The target is acylphosphatase from Solibacter usitatus, and the sequence used here may be a single domain of it. The site covers one helix of the target, along with nearby structure that includes strands and a loop. The binder is a helical minibinder of 89 residues.

Target sequence: MSKSAVSPSEARRWYVRGRVQGVGYRDFAQRAAVQLGLTGYARNLDDGRVEVYAVGPPSKLSELAGMLYRGPRWSDVRGIEEQEAAITSYDSFRIR

Starting binder: NNFKKKKKEVKKEMKKFIKKIKNAKIDEIDDIVKEFKDVMHKYEFVIMQDETLNKFVSAFFYFKLKLDQKASKKTIKKIIKYLEKLAEQ

Backbone model:
Amino acid sequence: MSKSAVSPSEARRWYVRGRVQGVGYRDFAQRAAVQLGLTGYARNLDDGRVEVYAVGPPSKLSELAGMLYRGPRWSDVRGIEEQEAAITSYDSFRIR
Amino acid sequence: NNFKKKKKEVKKEMKKFIKKIKNAKIDEIDDIVKEFKDVMHKYEFVIMQDETLNKFVSAFFYFKLKLDQKASKKTIKKIIKYLEKLAEQ
Repeated sequence: MSKSAVSPSEARRWYVRGRVQGVGYRDFAQRAAVQLGLTGYARNLDDGRVEVYAVGPPSKLSELAGMLYRGPRWSDVRGIEEQEAAITSYDSFRIR
Repeated sequence: NNFKKKKKEVKKEMKKFIKKIKNAKIDEIDDIVKEFKDVMHKYEFVIMQDETLNKFVSAFFYFKLKLDQKASKKTIKKIIKYLEKLAEQ
């Protein structure tokens, strides 16, 4: 019998726009990813966006995406671009 | 008890919001999402403690994300069906 009803791990990248730097967004993303068992990173970009990269099951990645759109209390997420990404191995979820 | 009563209130709100997004025109969605954020804030303590309610909140915002990306009607319908499934749990 199949070991899992869950799809194999994949990777996604999100570019988050809005008032998302200086509001604890990367900390929020890290906590969300850890809670979901995802690895990867979050980092601020020079253009004011936050880049989030994560690896894990597709259903957990979709959950993370929803949490990223919600954001922490002091943020104002105005849009997110979700992209497929190549898998890169990380042993944790880092803030870069 | 008070937690169980609050959970029933959240489920009622969730069903209401599913109906709102199924009947909404595209230019109404931003206002509906804003209303949903207010409900989440009001019931944050209850939602945080319940896995199904948390999943609903994430899926609702994922609906918004995919709608903004102009995902296919098939993709949007799948997310709405998932929201319906969560609201009945």

Every structure and outcome here reflects a computer model's view of the interface, with nothing measured in a lab. Each round alters the best design so far, the incumbent, and is judged against it.

## Round 1: F61I/D68T

On binder helix 3, Phe61 rests against target Gly66, Tyr69 and Arg70, and Asp68 hydrogen-bonds to that tyrosine. Is F61I/D68T an upgrade?

No, it is a large predicted downgrade. The binder can no longer be placed reliably. Losing the aromatic ring, the carboxylate or both may be responsible.

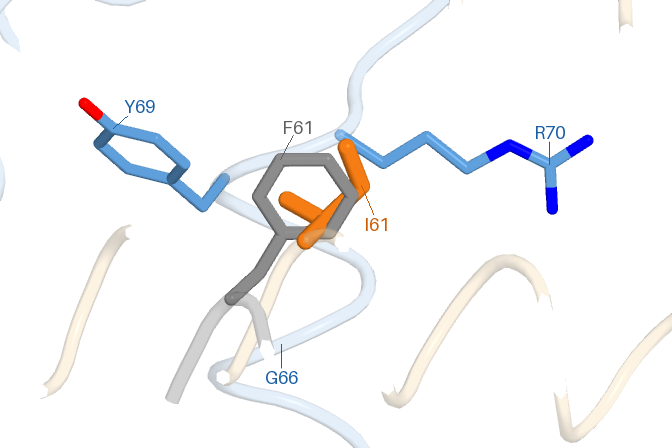
F61I, with the old side chain in gray, the new one in orange, and target Gly66, Tyr69 and Arg70 in blue. Here and below, any dashes link polar atoms that lie close in one sampled model; the discussion ignores those that don't recur across predictions.

## Round 2: F61L/Q69S

Binder Phe61 changes again, now with Gln69, which touches target Glu82 and hydrogen-bonds to its backbone. Could F61L/Q69S boost binding?

No, predicted binding falls. Leucine still meets target Tyr69 and Arg70 but misses Gly66, and serine finds no lasting partner. Either smaller side chain may lack the necessary reach.

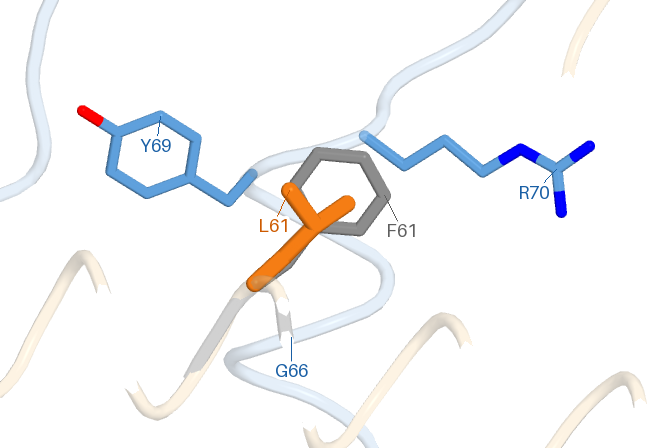
F61L beside target Gly66, Tyr69 and Arg70.

## Round 3: H41D

His41, on binder helix 2, has no consistent contact with the target. Does the binder attach better after H41D?

Yes, it is predicted to attach better, and this becomes the incumbent. The aspartate forms a salt bridge with target Arg70, plausibly anchoring helix 2. Binder Lys37 and Ser58 gain hydrogen bonds to the target backbone at Pro72 and Glu63, respectively, and binder Lys64 gains one to target Tyr69. Meanwhile, binder Tyr62 loses its bonds to target Arg12 and Glu82, and binder Gln69 loses its backbone bond.

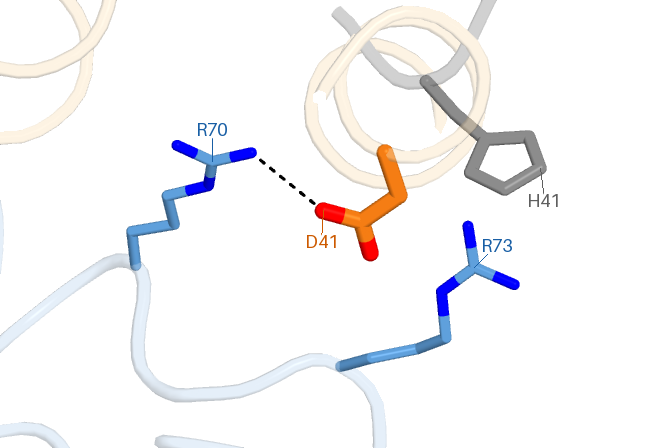
H41D with target Arg70 and Arg73.

## Round 4: D68L

Binder Asp68 hydrogen-bonds to target Tyr69. In the model, does D68L tighten or loosen the complex?

It loosens the modelled complex greatly. Leucine lies against the tyrosine but cannot bond to its hydroxyl, and the bond from binder Lys64 disappears too. Nonpolar contact seems a poor replacement for this polar network.

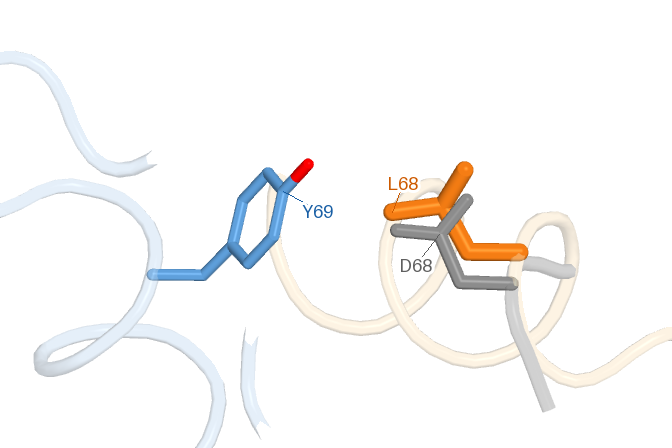
D68L next to target Tyr69.

## Round 5: D68Y

Suppose binder Asp68, the partner of target Tyr69, becomes a tyrosine itself. What happens to binding with D68Y?

Predicted binding drops sharply, and no dependable arrangement emerges. Tyrosine can form hydrogen bonds, so aspartate's small size or charge probably matters as well.

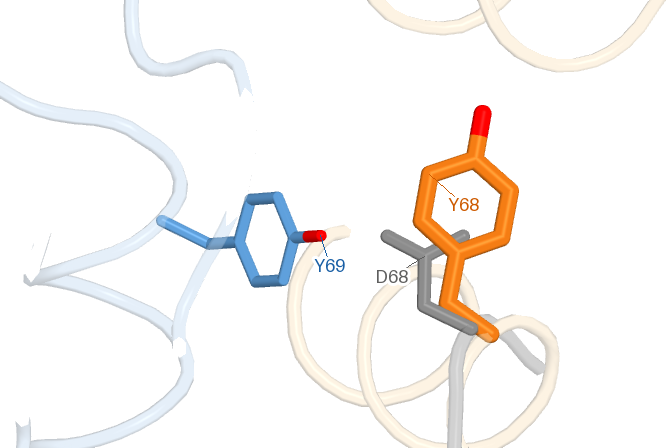
D68Y next to target Tyr69.

## Round 6: F61E

Binder Phe61 still covers target Gly66, Tyr69 and Arg70. Is F61E an upgrade?

No, the model predicts a severe downgrade and cannot dock the binder with confidence. Glutamate might in principle pair with the arginine, but glycine leaves a flat patch on the target helix that likely suits a ring better than a buried charge.

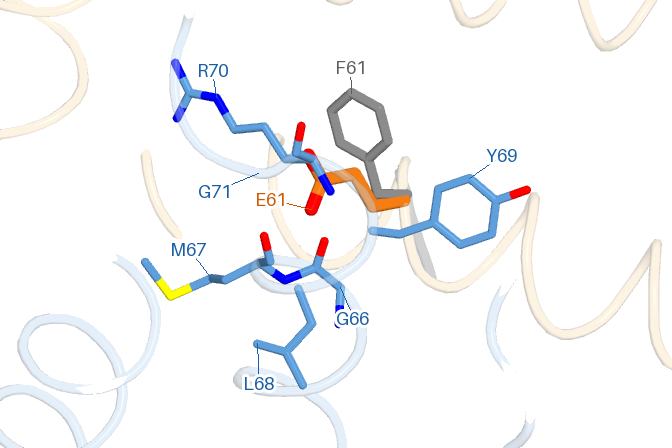
F61E laid onto the earlier design's pose, with target residues Gly66 through Gly71.

## Round 7: K42N/S58A

Lys42, on binder helix 2, has no stable target partner. Ser58, on binder helix 3, touches target Met67 and hydrogen-bonds to the backbone of target Glu63. Could K42N/S58A boost binding?

Yes, computed binding improves, and both substitutions carry forward. The asparagine just grazes target Arg73, while the alanine sits against Glu63. Alanine favors helices and may suit this close approach, though neither substitution is tested alone.

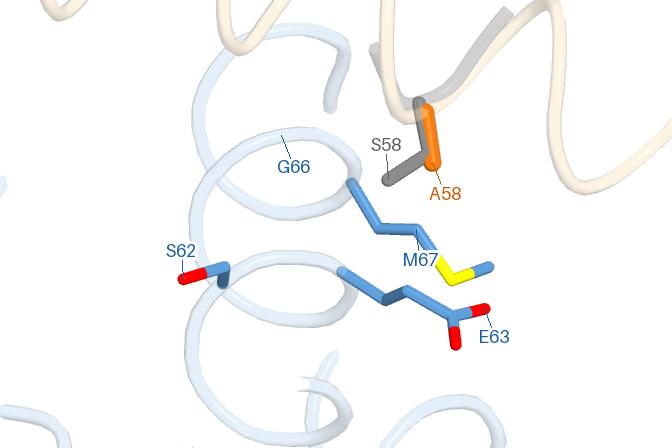
S58A among target Ser62, Glu63, Gly66 and Met67.

## Round 8: K37E

Lys37, on binder helix 2, hydrogen-bonds to the backbone of target Arg70, Gly71 and Pro72, but lies near that arginine's positive charge. Does the binder attach better after K37E?

No, it is predicted to attach far less well. The glutamate only brushes Arg70. Binder Tyr62 regains its bonds to target Arg12 and Glu82, while binder Gln69 loses one to Glu82. Lysine can donate hydrogen bonds to backbone carbonyls and glutamate cannot, which probably outweighs any relief from repulsion.

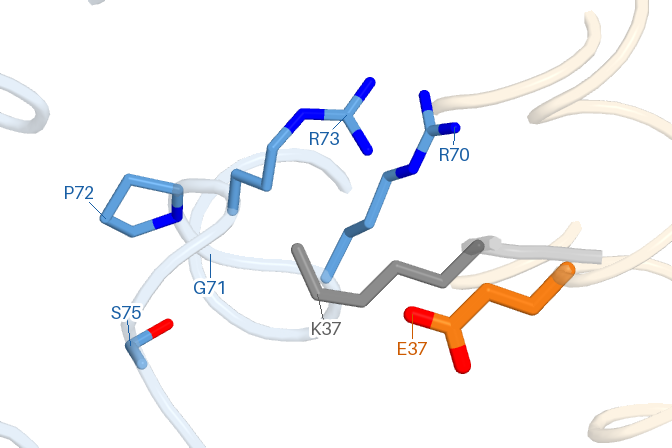
K37E with target Arg70, Gly71, Pro72, Arg73 and Ser75.

## Round 9: Q69Y

Gln69, on binder helix 3, hydrogen-bonds to target Glu82 in the incumbent. Does Q69Y tighten or loosen the complex?

The modelled complex becomes much looser. The new tyrosine leans on target Ile80 and bonds to its backbone, while binder Lys37 loses its bond to target Gly71. The bulky ring may shift the binder, but the contacts do not fully explain so large a loss.

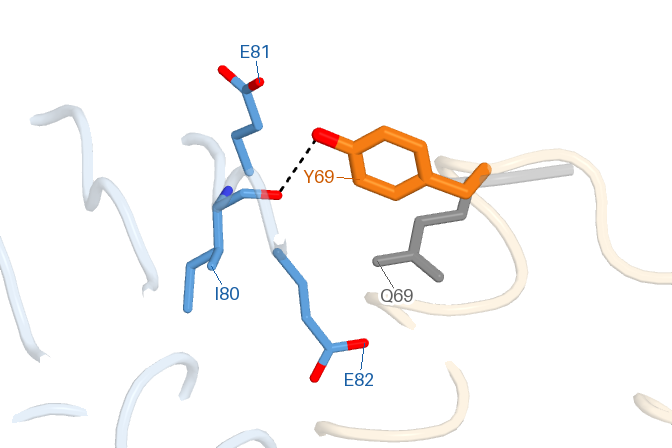
Q69Y beside target Ile80, Glu81 and Glu82.

## Round 10: K6L

Lys6, on binder helix 1, makes no sustained contact with the target. What happens to binding with K6L?

Predicted binding stays about level, and the incumbent is kept. Leucine finds no partner either, presumably because the position lies away from the interface.

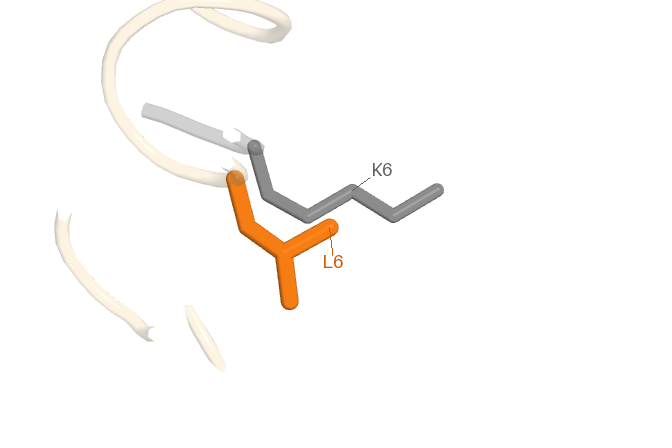
K6L, with no target residue close enough to be drawn.

## Round 11: Y62S

Tyr62, on binder helix 3, nestles against target Ser62 and Ala65 and hydrogen-bonds to that serine. Is Y62S an upgrade?

No, it is a major downgrade in the prediction. The binder's new serine scarcely reaches target Ser62 and Gly66, and binder Lys66 loses its salt bridge to target Glu82. A hydroxyl apparently does little without the ring's length and surface.

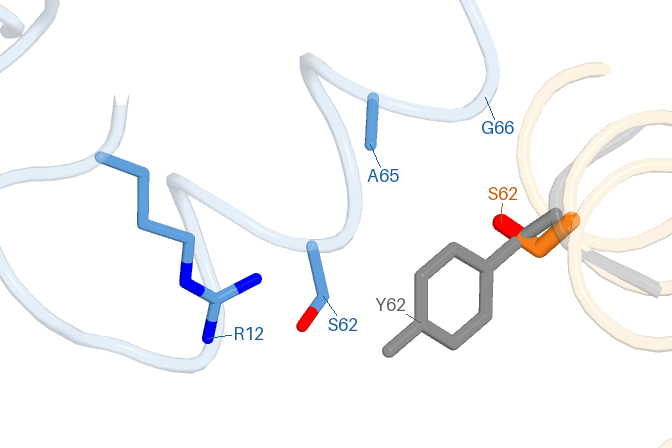
Y62S with target Arg12, Ser62, Ala65 and Gly66.

## Round 12: A58F/Q69R

Binder Ala58 touches target Glu63, and binder Gln69 bonds to target Glu82. Could A58F/Q69R boost binding?

No, binding is expected to weaken greatly, and the binder's placement becomes uncertain. Phenylalanine may crowd the target helix, though the arginine could also be responsible.

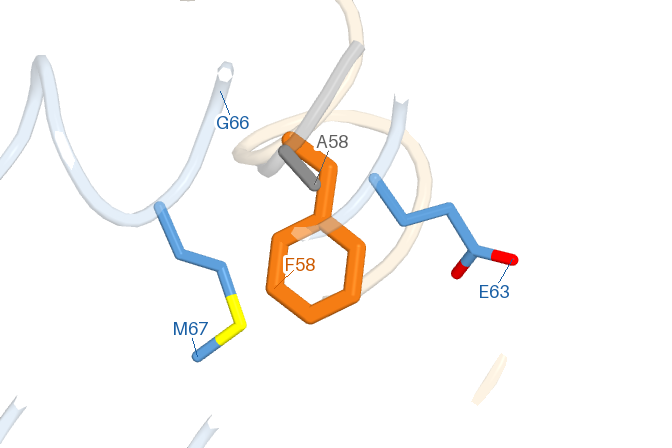
A58F facing target Glu63, Gly66 and Met67.

## Round 13: F61E

With K42N/S58A now in place, binder Phe61 still contacts target Gly66, Tyr69 and Arg70. Does this binder attach better after F61E?

No, the prediction is again far weaker attachment, with no convincing bound arrangement. The apparent need for a nonpolar surface here holds in both backgrounds.

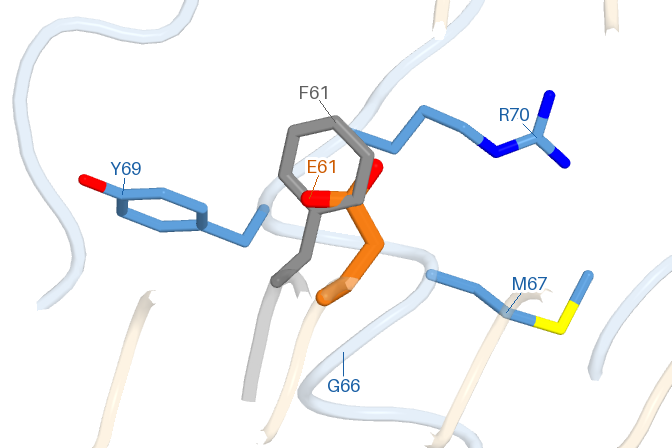
F61E with target Gly66, Met67, Tyr69 and Arg70.

## Round 14: D41F/N54L

Binder Asp41 forms a salt bridge with target Arg70, while Asn54, on binder helix 3, skims target Gln35. Does D41F/N54L tighten or loosen the complex?

It tightens the modelled complex and becomes the incumbent. The phenylalanine lies across target Arg70, Pro72 and Arg73, and the leucine meets target Gln35 and Met67. Binder Glu44 takes over the salt bridge to Arg70. Binder Lys37 gains contact with that arginine and trades its backbone bond at target Gly71 for one at Ser75, while binder Val57 loses touch with Arg70. The pair plausibly adds buried surface while leaving the arginine's charge satisfied.

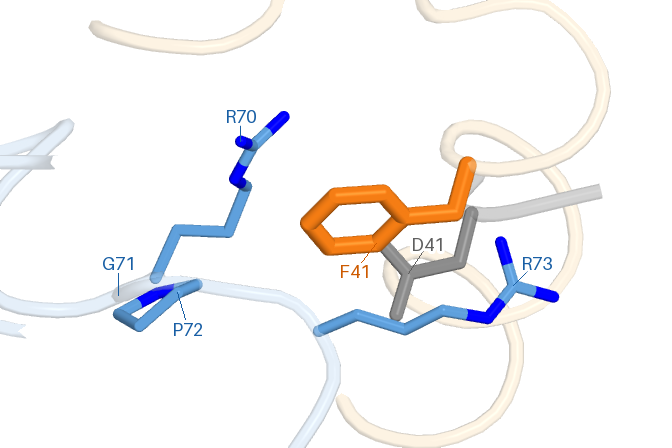
D41F against target Arg70, Gly71, Pro72 and Arg73.

## Round 15: A58K/F61Y

Binder Ala58 now touches target Glu63 and Met67, and binder Phe61 remains on target Gly66, Tyr69 and Arg70. What happens to binding with A58K/F61Y?

Computed binding falls steeply. Both positions keep their neighbors, and the lysine even adds a salt bridge to Glu63. However, binder Lys37, Phe41 and Leu54 lose packing against target Arg70, Pro72 and Met67, respectively. Extra bulk at either position may pry the surrounding interface apart.

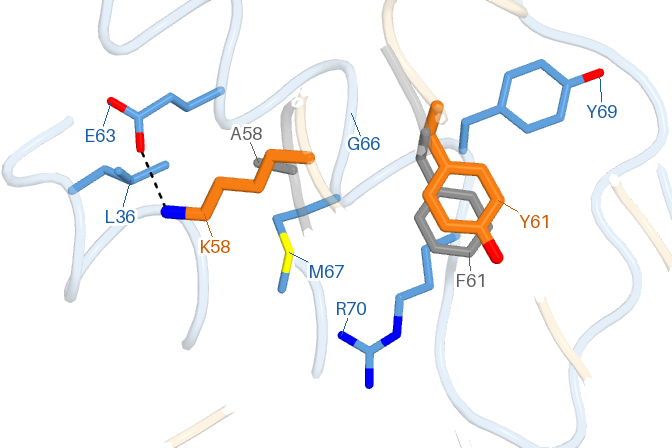
A58K/F61Y with target Leu36, Glu63, Gly66, Met67, Tyr69 and Arg70.

## Round 16: E44V

Glu44, on binder helix 2, holds the salt bridge to target Arg70. Is E44V an upgrade?

No, it is a steep predicted downgrade, and the model cannot settle on a complex. Valine probably leaves the arginine without a countercharge, and it also suits helices less well.

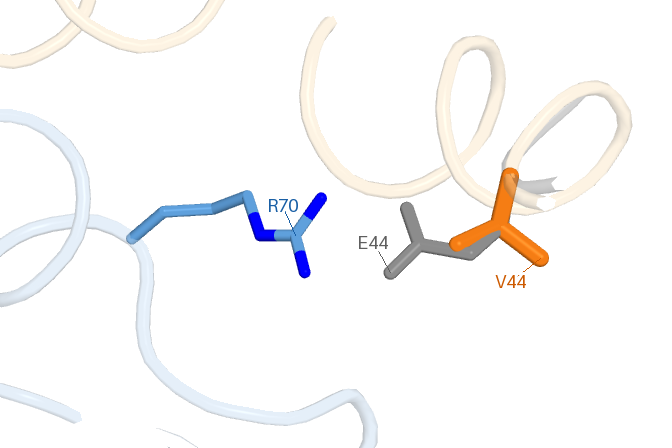
E44V laid onto the earlier design's pose, with target Arg70.

## Round 17: F41K/M48S

On binder helix 2, Phe41 covers target Arg70, Pro72 and Arg73, and Met48 lightly touches target Gln35. Could F41K/M48S boost binding?

No, predicted binding is much reduced. Neither new residue holds a contact, binder Glu44 loses its salt bridge, and binder Lys37 loses its packing on target Arg70 and backbone bond to target Ser75. Hydrogen bonds from binder Tyr62 and Gln69 to the target strands return but do not compensate. The two arginines may repel the new lysine, although M48S could contribute.

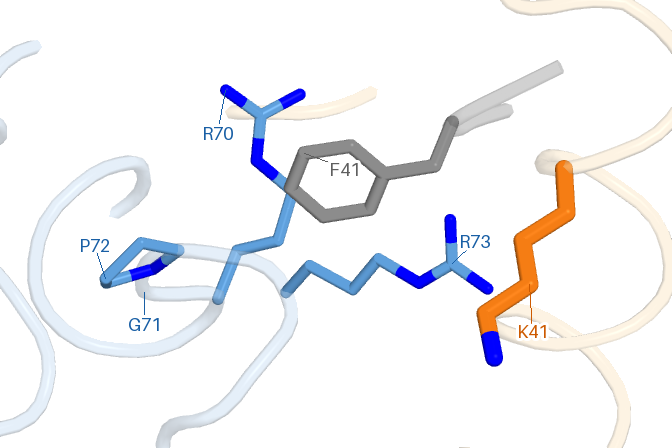
F41K near target Arg70, Gly71, Pro72 and Arg73.

## The resulting design

The best design comes from round 14. It carries H41F/K42N/N54L/S58A relative to the start and is predicted to bind far better, with a confidently modelled interface.

Final binder: NNFKKKKKEVKKEMKKFIKKIKNAKIDEIDDIVKEFKDVMFNYEFVIMQDETLLKFVAAFFYFKLKLDQKASKKTIKKIIKYLEKLAEQ

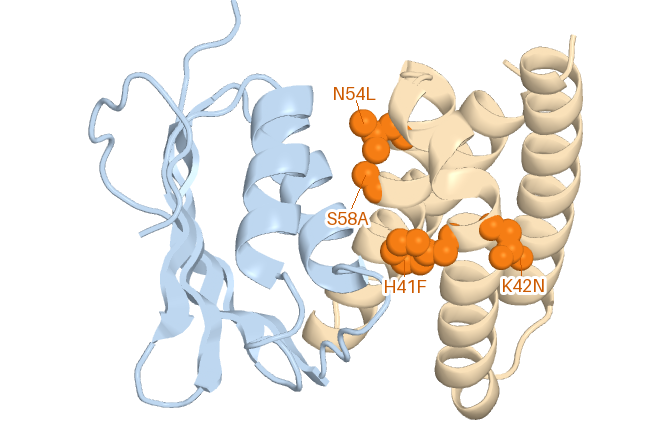
The whole final complex, with the target pale blue, the binder pale orange, and side chains that differ from the start as orange spheres.

## What this target wants

Along binder helix 3, the predictions favor a closely fitted, largely nonpolar face: leucine at 54, a small alanine at 58, and aromatic rings at 61 and 62. Polar contacts border it, with binder Lys64 and Asp68 bonding to target Tyr69, and binder Lys66 pairing with target Glu82. Binder Leu65 adds packing against target Ala65, Tyr69 and Ile80, though binder positions 64 to 66 are never varied.

On binder helix 2, they favor surrounding target Arg70 and the loop after it, using a hydrogen-bond donor at 37, an aromatic ring at 41 and an acid at 44. The evidence for binder Phe41, Leu54 and Ala58 comes only from paired substitutions.

The predictions disfavor acids at binder positions 37 and 61, serine at 62, loss of the acid at 44 or 68, and tyrosine at 69. More tentatively, they also argue against bulk at 58 and positive charge at 41.